Student: How can a nanobody grip a site made mostly of β-strands, where backbone groups that need hydrogen bonds lie among greasy and acidic side chains? The target is bacterial hydroxymethylglutaryl-CoA reductase.

Target sequence: MDIEIFTLCDAAADYQGRLNILGVFDTIFASQMPAMHPFCSAALRMRFQMIERGQHSLTLHIVDDDGNLVVPAIEGAFSVEIPGNSQIASANLILNLGQLRFKNYGEYAINLAIDSRQEATLPFWVREPPKG

Starting nanobody: EVQLVESGGGLVQAGGSLRLSCAASGFTIKDESMGWYRQAPGKQRVVVASINSGILFLYSNSVKGRFTISRDNAKNTVYLQMNSLKPEDTAVYYCAKLRYSSGLNDEGEADYWGQGTQVTVSS

Tutor: The starting design pairs its CDR2 backbone with the target strand carrying Ala77, Ser79 and Glu81, while CDR3 reaches target Ala13, Ile74 and Asn96. Numbering runs sequentially along each chain, without an antibody scheme. All structures and binding outcomes here are computed predictions, not measurements.

Student: What happens with S53D, F57L and Y59V in CDR2, plus G103Y in CDR3?

Tutor: This variant is predicted to impair binding, so the start remains the current lead. Originally, binder Ser53 hydrogen-bonds to target Asp14, binder Phe57 and Tyr59 pair with the strand, and binder Gly103 grazes target Leu93 and Ile94. An aspartate might repel Asp14, but the variant cannot be placed reliably, leaving the cause open.

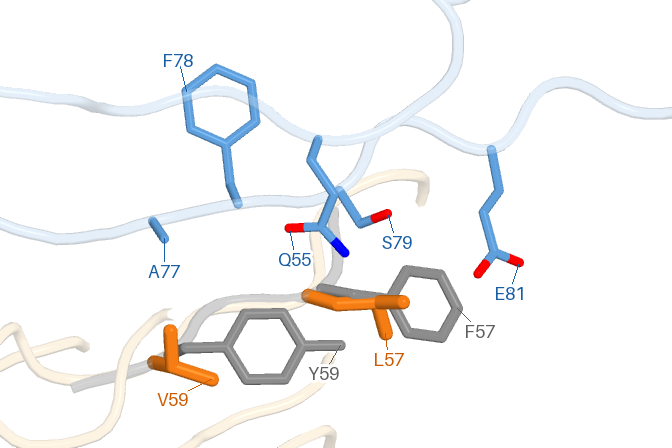
F57L and Y59V near target Ala77, Ser79 and Glu81, with old side chains gray, new ones orange and target residues blue. Throughout, dashed lines are the polar contacts of just the one model drawn; a bond that most other predictions lack is treated as absent in the text.

Student: And F57K alone?

Tutor: It is predicted to improve binding and becomes the current lead. Phenylalanine rests against target Ser79 and Glu81. Lysine keeps the backbone hydrogen bond to Ser79 and adds a salt bridge to Glu81, so complementary charge probably explains the gain.

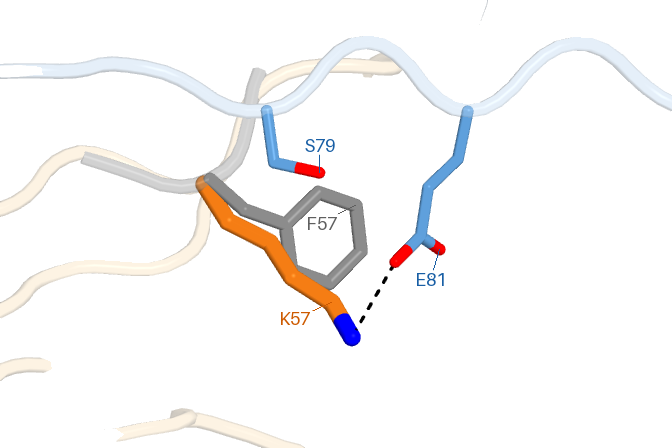
F57K beside target Ser79 and Glu81.

Student: What about L56D and L58W in CDR2, with N105V in CDR3?

Tutor: They are predicted to be severely damaging. In the current lead, the two leucines touch target Phe78, Val80, Ala91 and Leu93, and binder Asn105 bonds to the backbone of target Asn96. No dependable arrangement emerges for the variant. Burying a charge among those nonpolar residues could be costly, though any of the mutations may contribute.

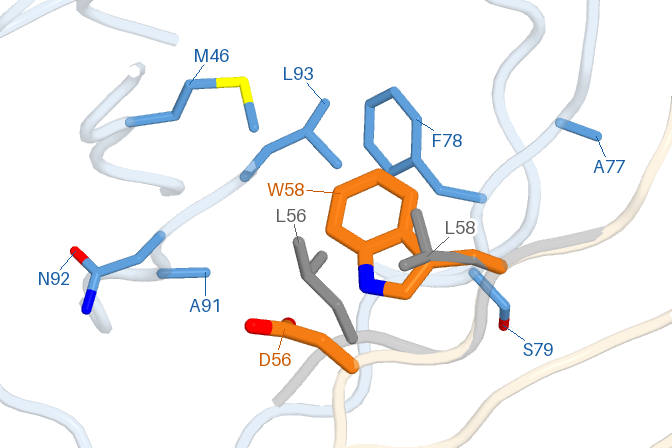
L56D and L58W overlaid on the earlier design's pose, near target Phe78, Ala91 and Leu93.

Student: How does I55V in CDR2 fare?

Tutor: It is predicted to be tolerated, with binding essentially unchanged, and is not adopted. Valine, one carbon smaller, keeps the backbone bond to target Glu81 and contact with Ala89, but gives up Ser90 and Ala91. New hydrogen bonds from binder Asn52 and Ser53 may compensate.

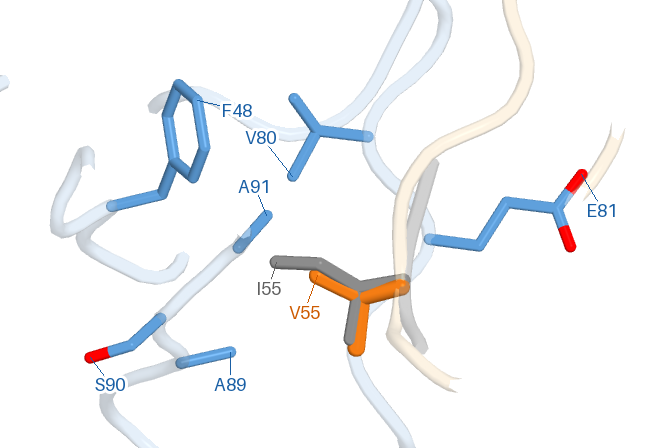
I55V among target Glu81, Ala89, Ser90 and Ala91.

Student: What does N105Y do?

Tutor: It gives a poorer predicted binder. Tyrosine lies against target Ile74 and Asn96 but loses asparagine's hydrogen bond to the Asn96 backbone. Binder Asn61 also loses its bond to target Glu75. The added packing apparently cannot repay these polar losses.

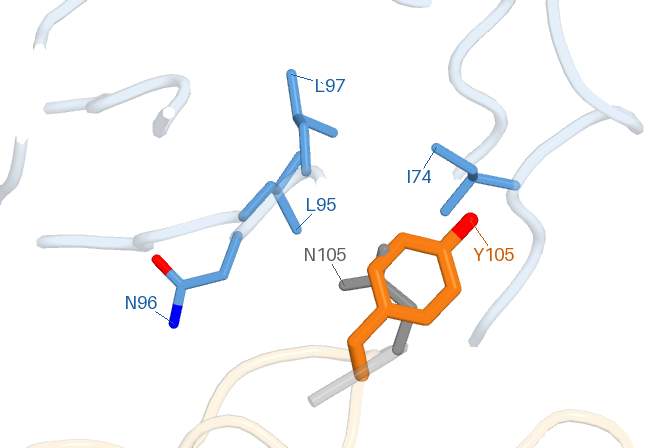
N105Y beside target Ile74 and Asn96.

Student: And L58F?

Tutor: That variant is predicted to bind more weakly. Binder Leu58 touches target Leu93, whereas phenylalanine meets target Gly76 instead. Both side chains are hydrophobic, which suggests that shape matters here.

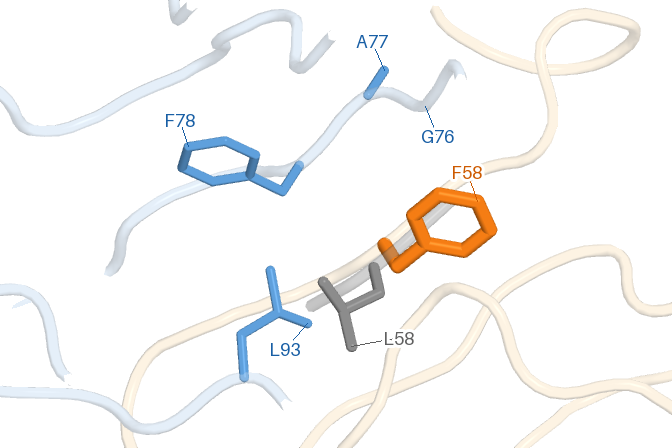
L58F near target Gly76, Phe78 and Leu93.

Student: What comes of Y100N in CDR3?

Tutor: It is predicted to be advantageous and joins the current lead. Either residue touches target Ala13, so local contacts do not explain the gain. Elsewhere the interface shifts: binder Leu104 picks up target Leu58, while the binder's own Leu58 loses its packing against target Leu93.

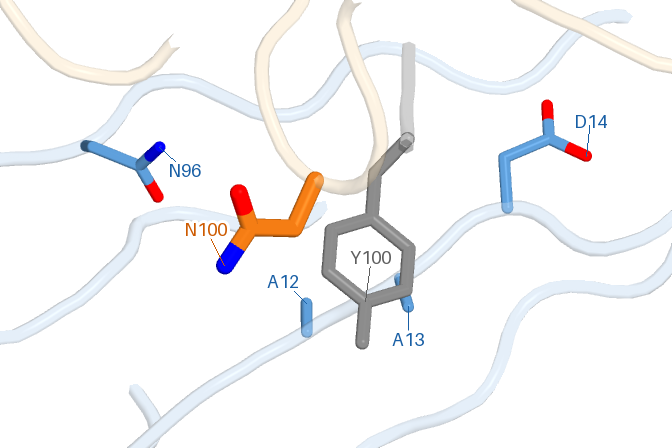
Y100N near target Ala13, Asp14 and Asn96.

Student: How about Y59K, together with S101E, S102M and D106I in CDR3?

Tutor: The result is a far poorer predicted binder, with no trustworthy placement on the target. Beforehand, binder Tyr59 pairs with target Ala77, and binder Ser102 bonds to the backbone of target Ile94; the other two positions only skim the surface. Methionine lacks serine's hydroxyl, one possible cause among several.

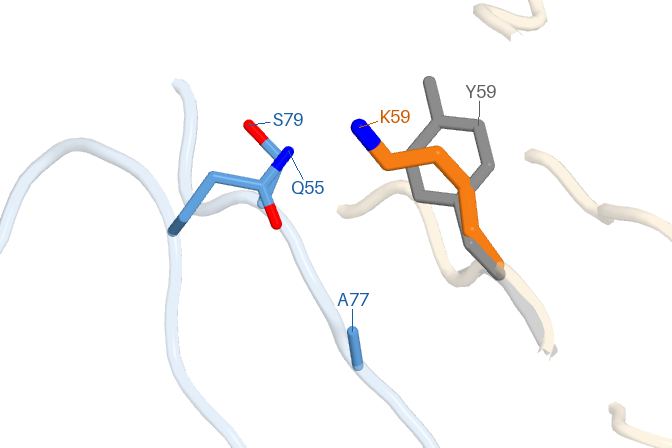
Y59K overlaid on the earlier design's pose, near target Gln55, Ala77 and Ser79.

Student: What about S33Q in CDR1, K57R in CDR2 and E107L in CDR3?

Tutor: This variant is predicted to bind more tightly, and all three mutations carry forward. Binder Ser33 and Glu107 have no persistent partners, but glutamine reaches target Asp14, and leucine settles against target Asn96 and Leu97. Arginine preserves lysine's backbone bond and salt bridge. The wider contact surface plausibly helps, although individual contributions cannot be separated.

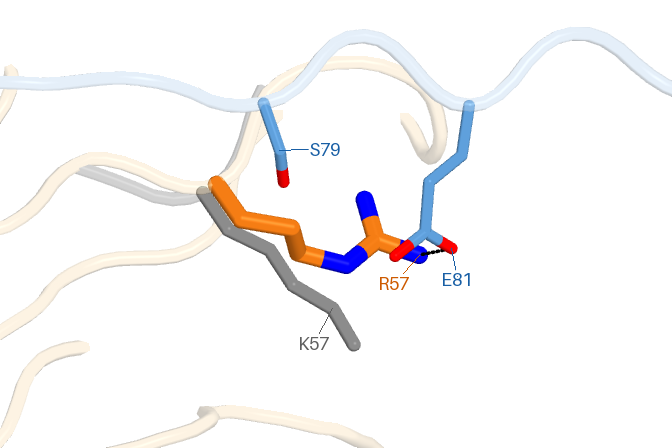
K57R beside target Ser79 and Glu81.

Student: And I55V and L58I, with G108D in CDR3?

Tutor: Together they are predicted to impair binding. Valine again loses target Ser90 and Ala91. Binder position 58 only brushes target Ala77, Phe78 and Leu93 before and after, as position 108 does target Asn96. CDR3 hydrogen bonds rearrange, with binder Ser102 losing its side-chain bond, but no single cause stands out.

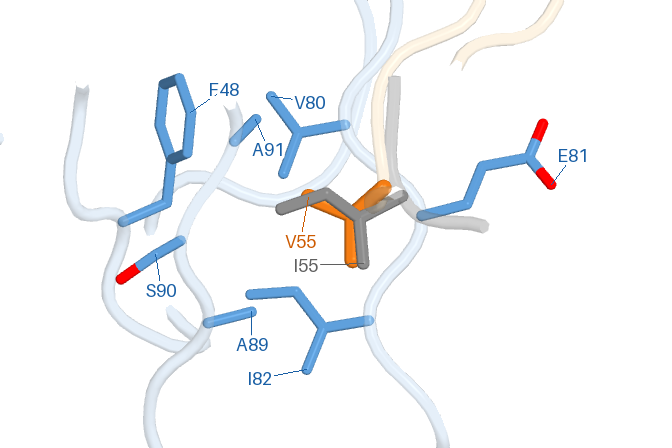
I55V near target Phe48, Glu81, Ala89 and Ala91.

Student: What does S102W do by itself?

Tutor: It is predicted to be highly damaging. Tryptophan retains contact with target Leu93 and backbone pairing with Ile94, but serine's side-chain hydrogen bond and packing with Ile94 disappear. A small hydroxyl-bearing residue seems to suit this close approach to the strand far better than a bulky ring.

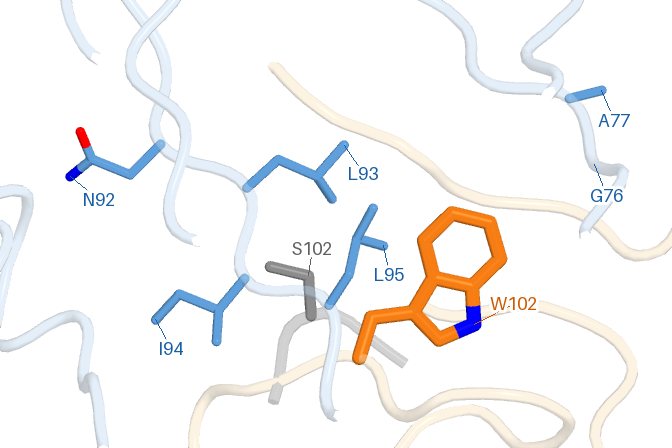
S102W beside target Leu93, Ile94 and Leu95.

Student: How do G54R and I55V in CDR2 fare alongside L104F and G108D in CDR3?

Tutor: They make a better predicted binder, which becomes the current lead. Phenylalanine keeps leucine's contacts with target Leu58, Ile74 and Leu95 and adds Gly76, perhaps covering this nonpolar patch more fully. Aspartate hydrogen-bonds to target Asn96, which glycine hardly reaches. Valine gains target Phe48 while losing Ser90, and arginine brings position 54 just within reach of target Glu81. The credit belongs to the combination, especially as I55V and G108D also occur in a poorer variant.

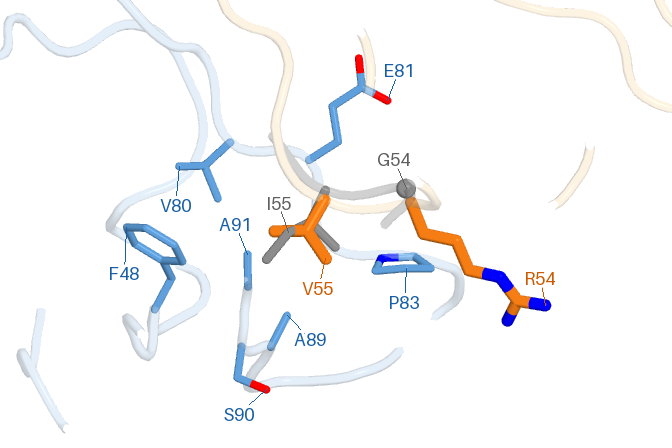
I55V and G54R near target Phe48, Glu81, Ala89 and Ala91.

Student: What follows from V55I, F104L and L107E?

Tutor: The variant is predicted to bind more weakly. Isoleucine adds packing in CDR2, but binder position 104 loses target Ile74 and Gly76, and glutamate at 107 gives up leucine's hold on target Asn96 and Leu97. Binder Asp108 loses its hydrogen bond too. Sparser CDR3 contact is a reasonable explanation.

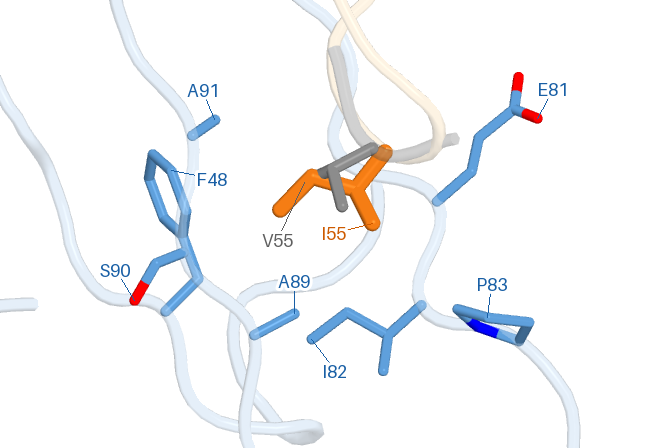
V55I among target Phe48, Glu81, Ala89 and Ser90.

Student: And R54W?

Tutor: That mutation is predicted to be damaging. Both residues make only glancing contact with target Glu81, so direct contacts explain little. Losing a positive charge near that acid might remove some longer-range attraction.

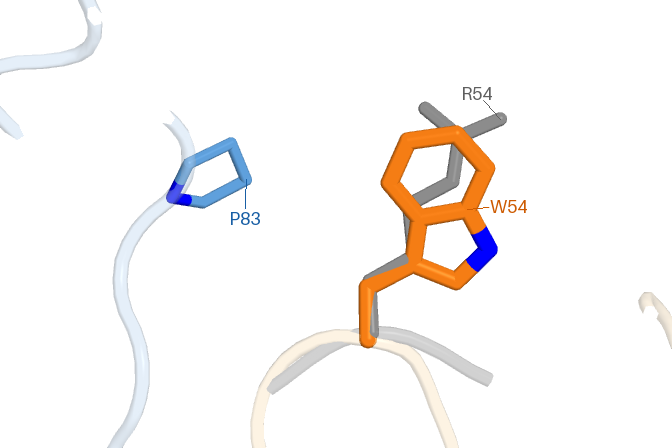
R54W beside target Pro83.

Student: What about N52Y and Y59Q in CDR2, with S102M?

Tutor: They are predicted to impair binding greatly. Tyrosine replaces a faint contact with target Asn92 by engaging Leu93 and Ile94, while glutamine keeps the pairing with target Ala77 and adds a bond to target Gln55. However, methionine loses serine's bond to Ile94, and binder Val55, Leu58 and Phe104 each lose a hydrophobic partner. This fits a preference for serine at 102 without isolating it.

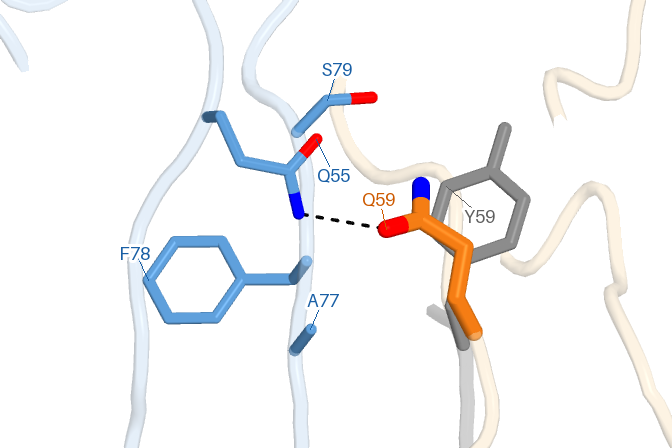
Y59Q near target Gln55, Ala77 and Ser79.

Student: Which design is best overall?

Tutor: The current lead, carrying S33Q, G54R, I55V, F57R, Y100N, L104F, E107L and G108D relative to the start. It is predicted to bind far more tightly, and its interface is modelled with confidence.

Its sequence: EVQLVESGGGLVQAGGSLRLSCAASGFTIKDEQMGWYRQAPGKQRVVVASINSRVLRLYSNSVKGRFTISRDNAKNTVYLQMNSLKPEDTAVYYCAKLRNSSGFNDLDEADYWGQGTQVTVSS

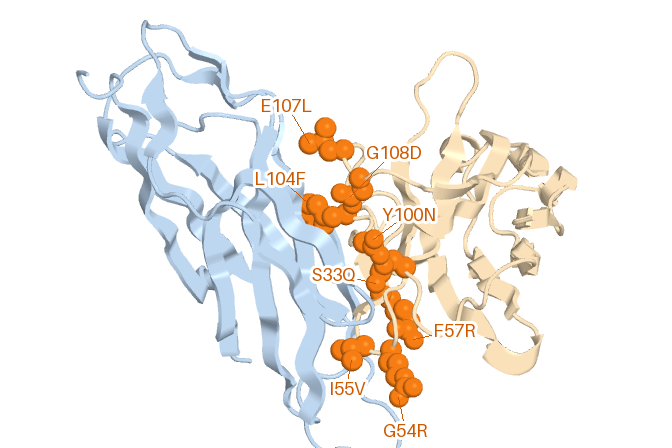
The final complex, with the target pale blue, the binder pale orange and side chains that differ from the start shown as orange spheres.

Student: So what does this target want from a binder?

Tutor: The predictions favor backbone pairing supported by well-fitted hydrophobic side chains. In CDR2, binder positions 55, 57 and 59 pair with target Glu81, Ser79 and Ala77. Valine or isoleucine at 55 and leucines at 56 and 58 cover the patch around target Phe48, Phe78, Ala91 and Leu93, while lysine or arginine at 57 complements target Glu81.

In CDR3, they favor compact polar residues, Asn100, Ser102 and Asn105, bonding to the target backbone. The favored combinations also put binder Phe104 against target Leu58, Ile74 and Leu95, binder Leu107 against target Leu97, and binder Asp108 at target Asn96.

They disfavor the aromatic replacements tried singly at binder positions 54, 58, 102 and 105, above all tryptophan at 102. Acidic residues at 56 or 107 also look worth avoiding, though that evidence comes only from combined mutations.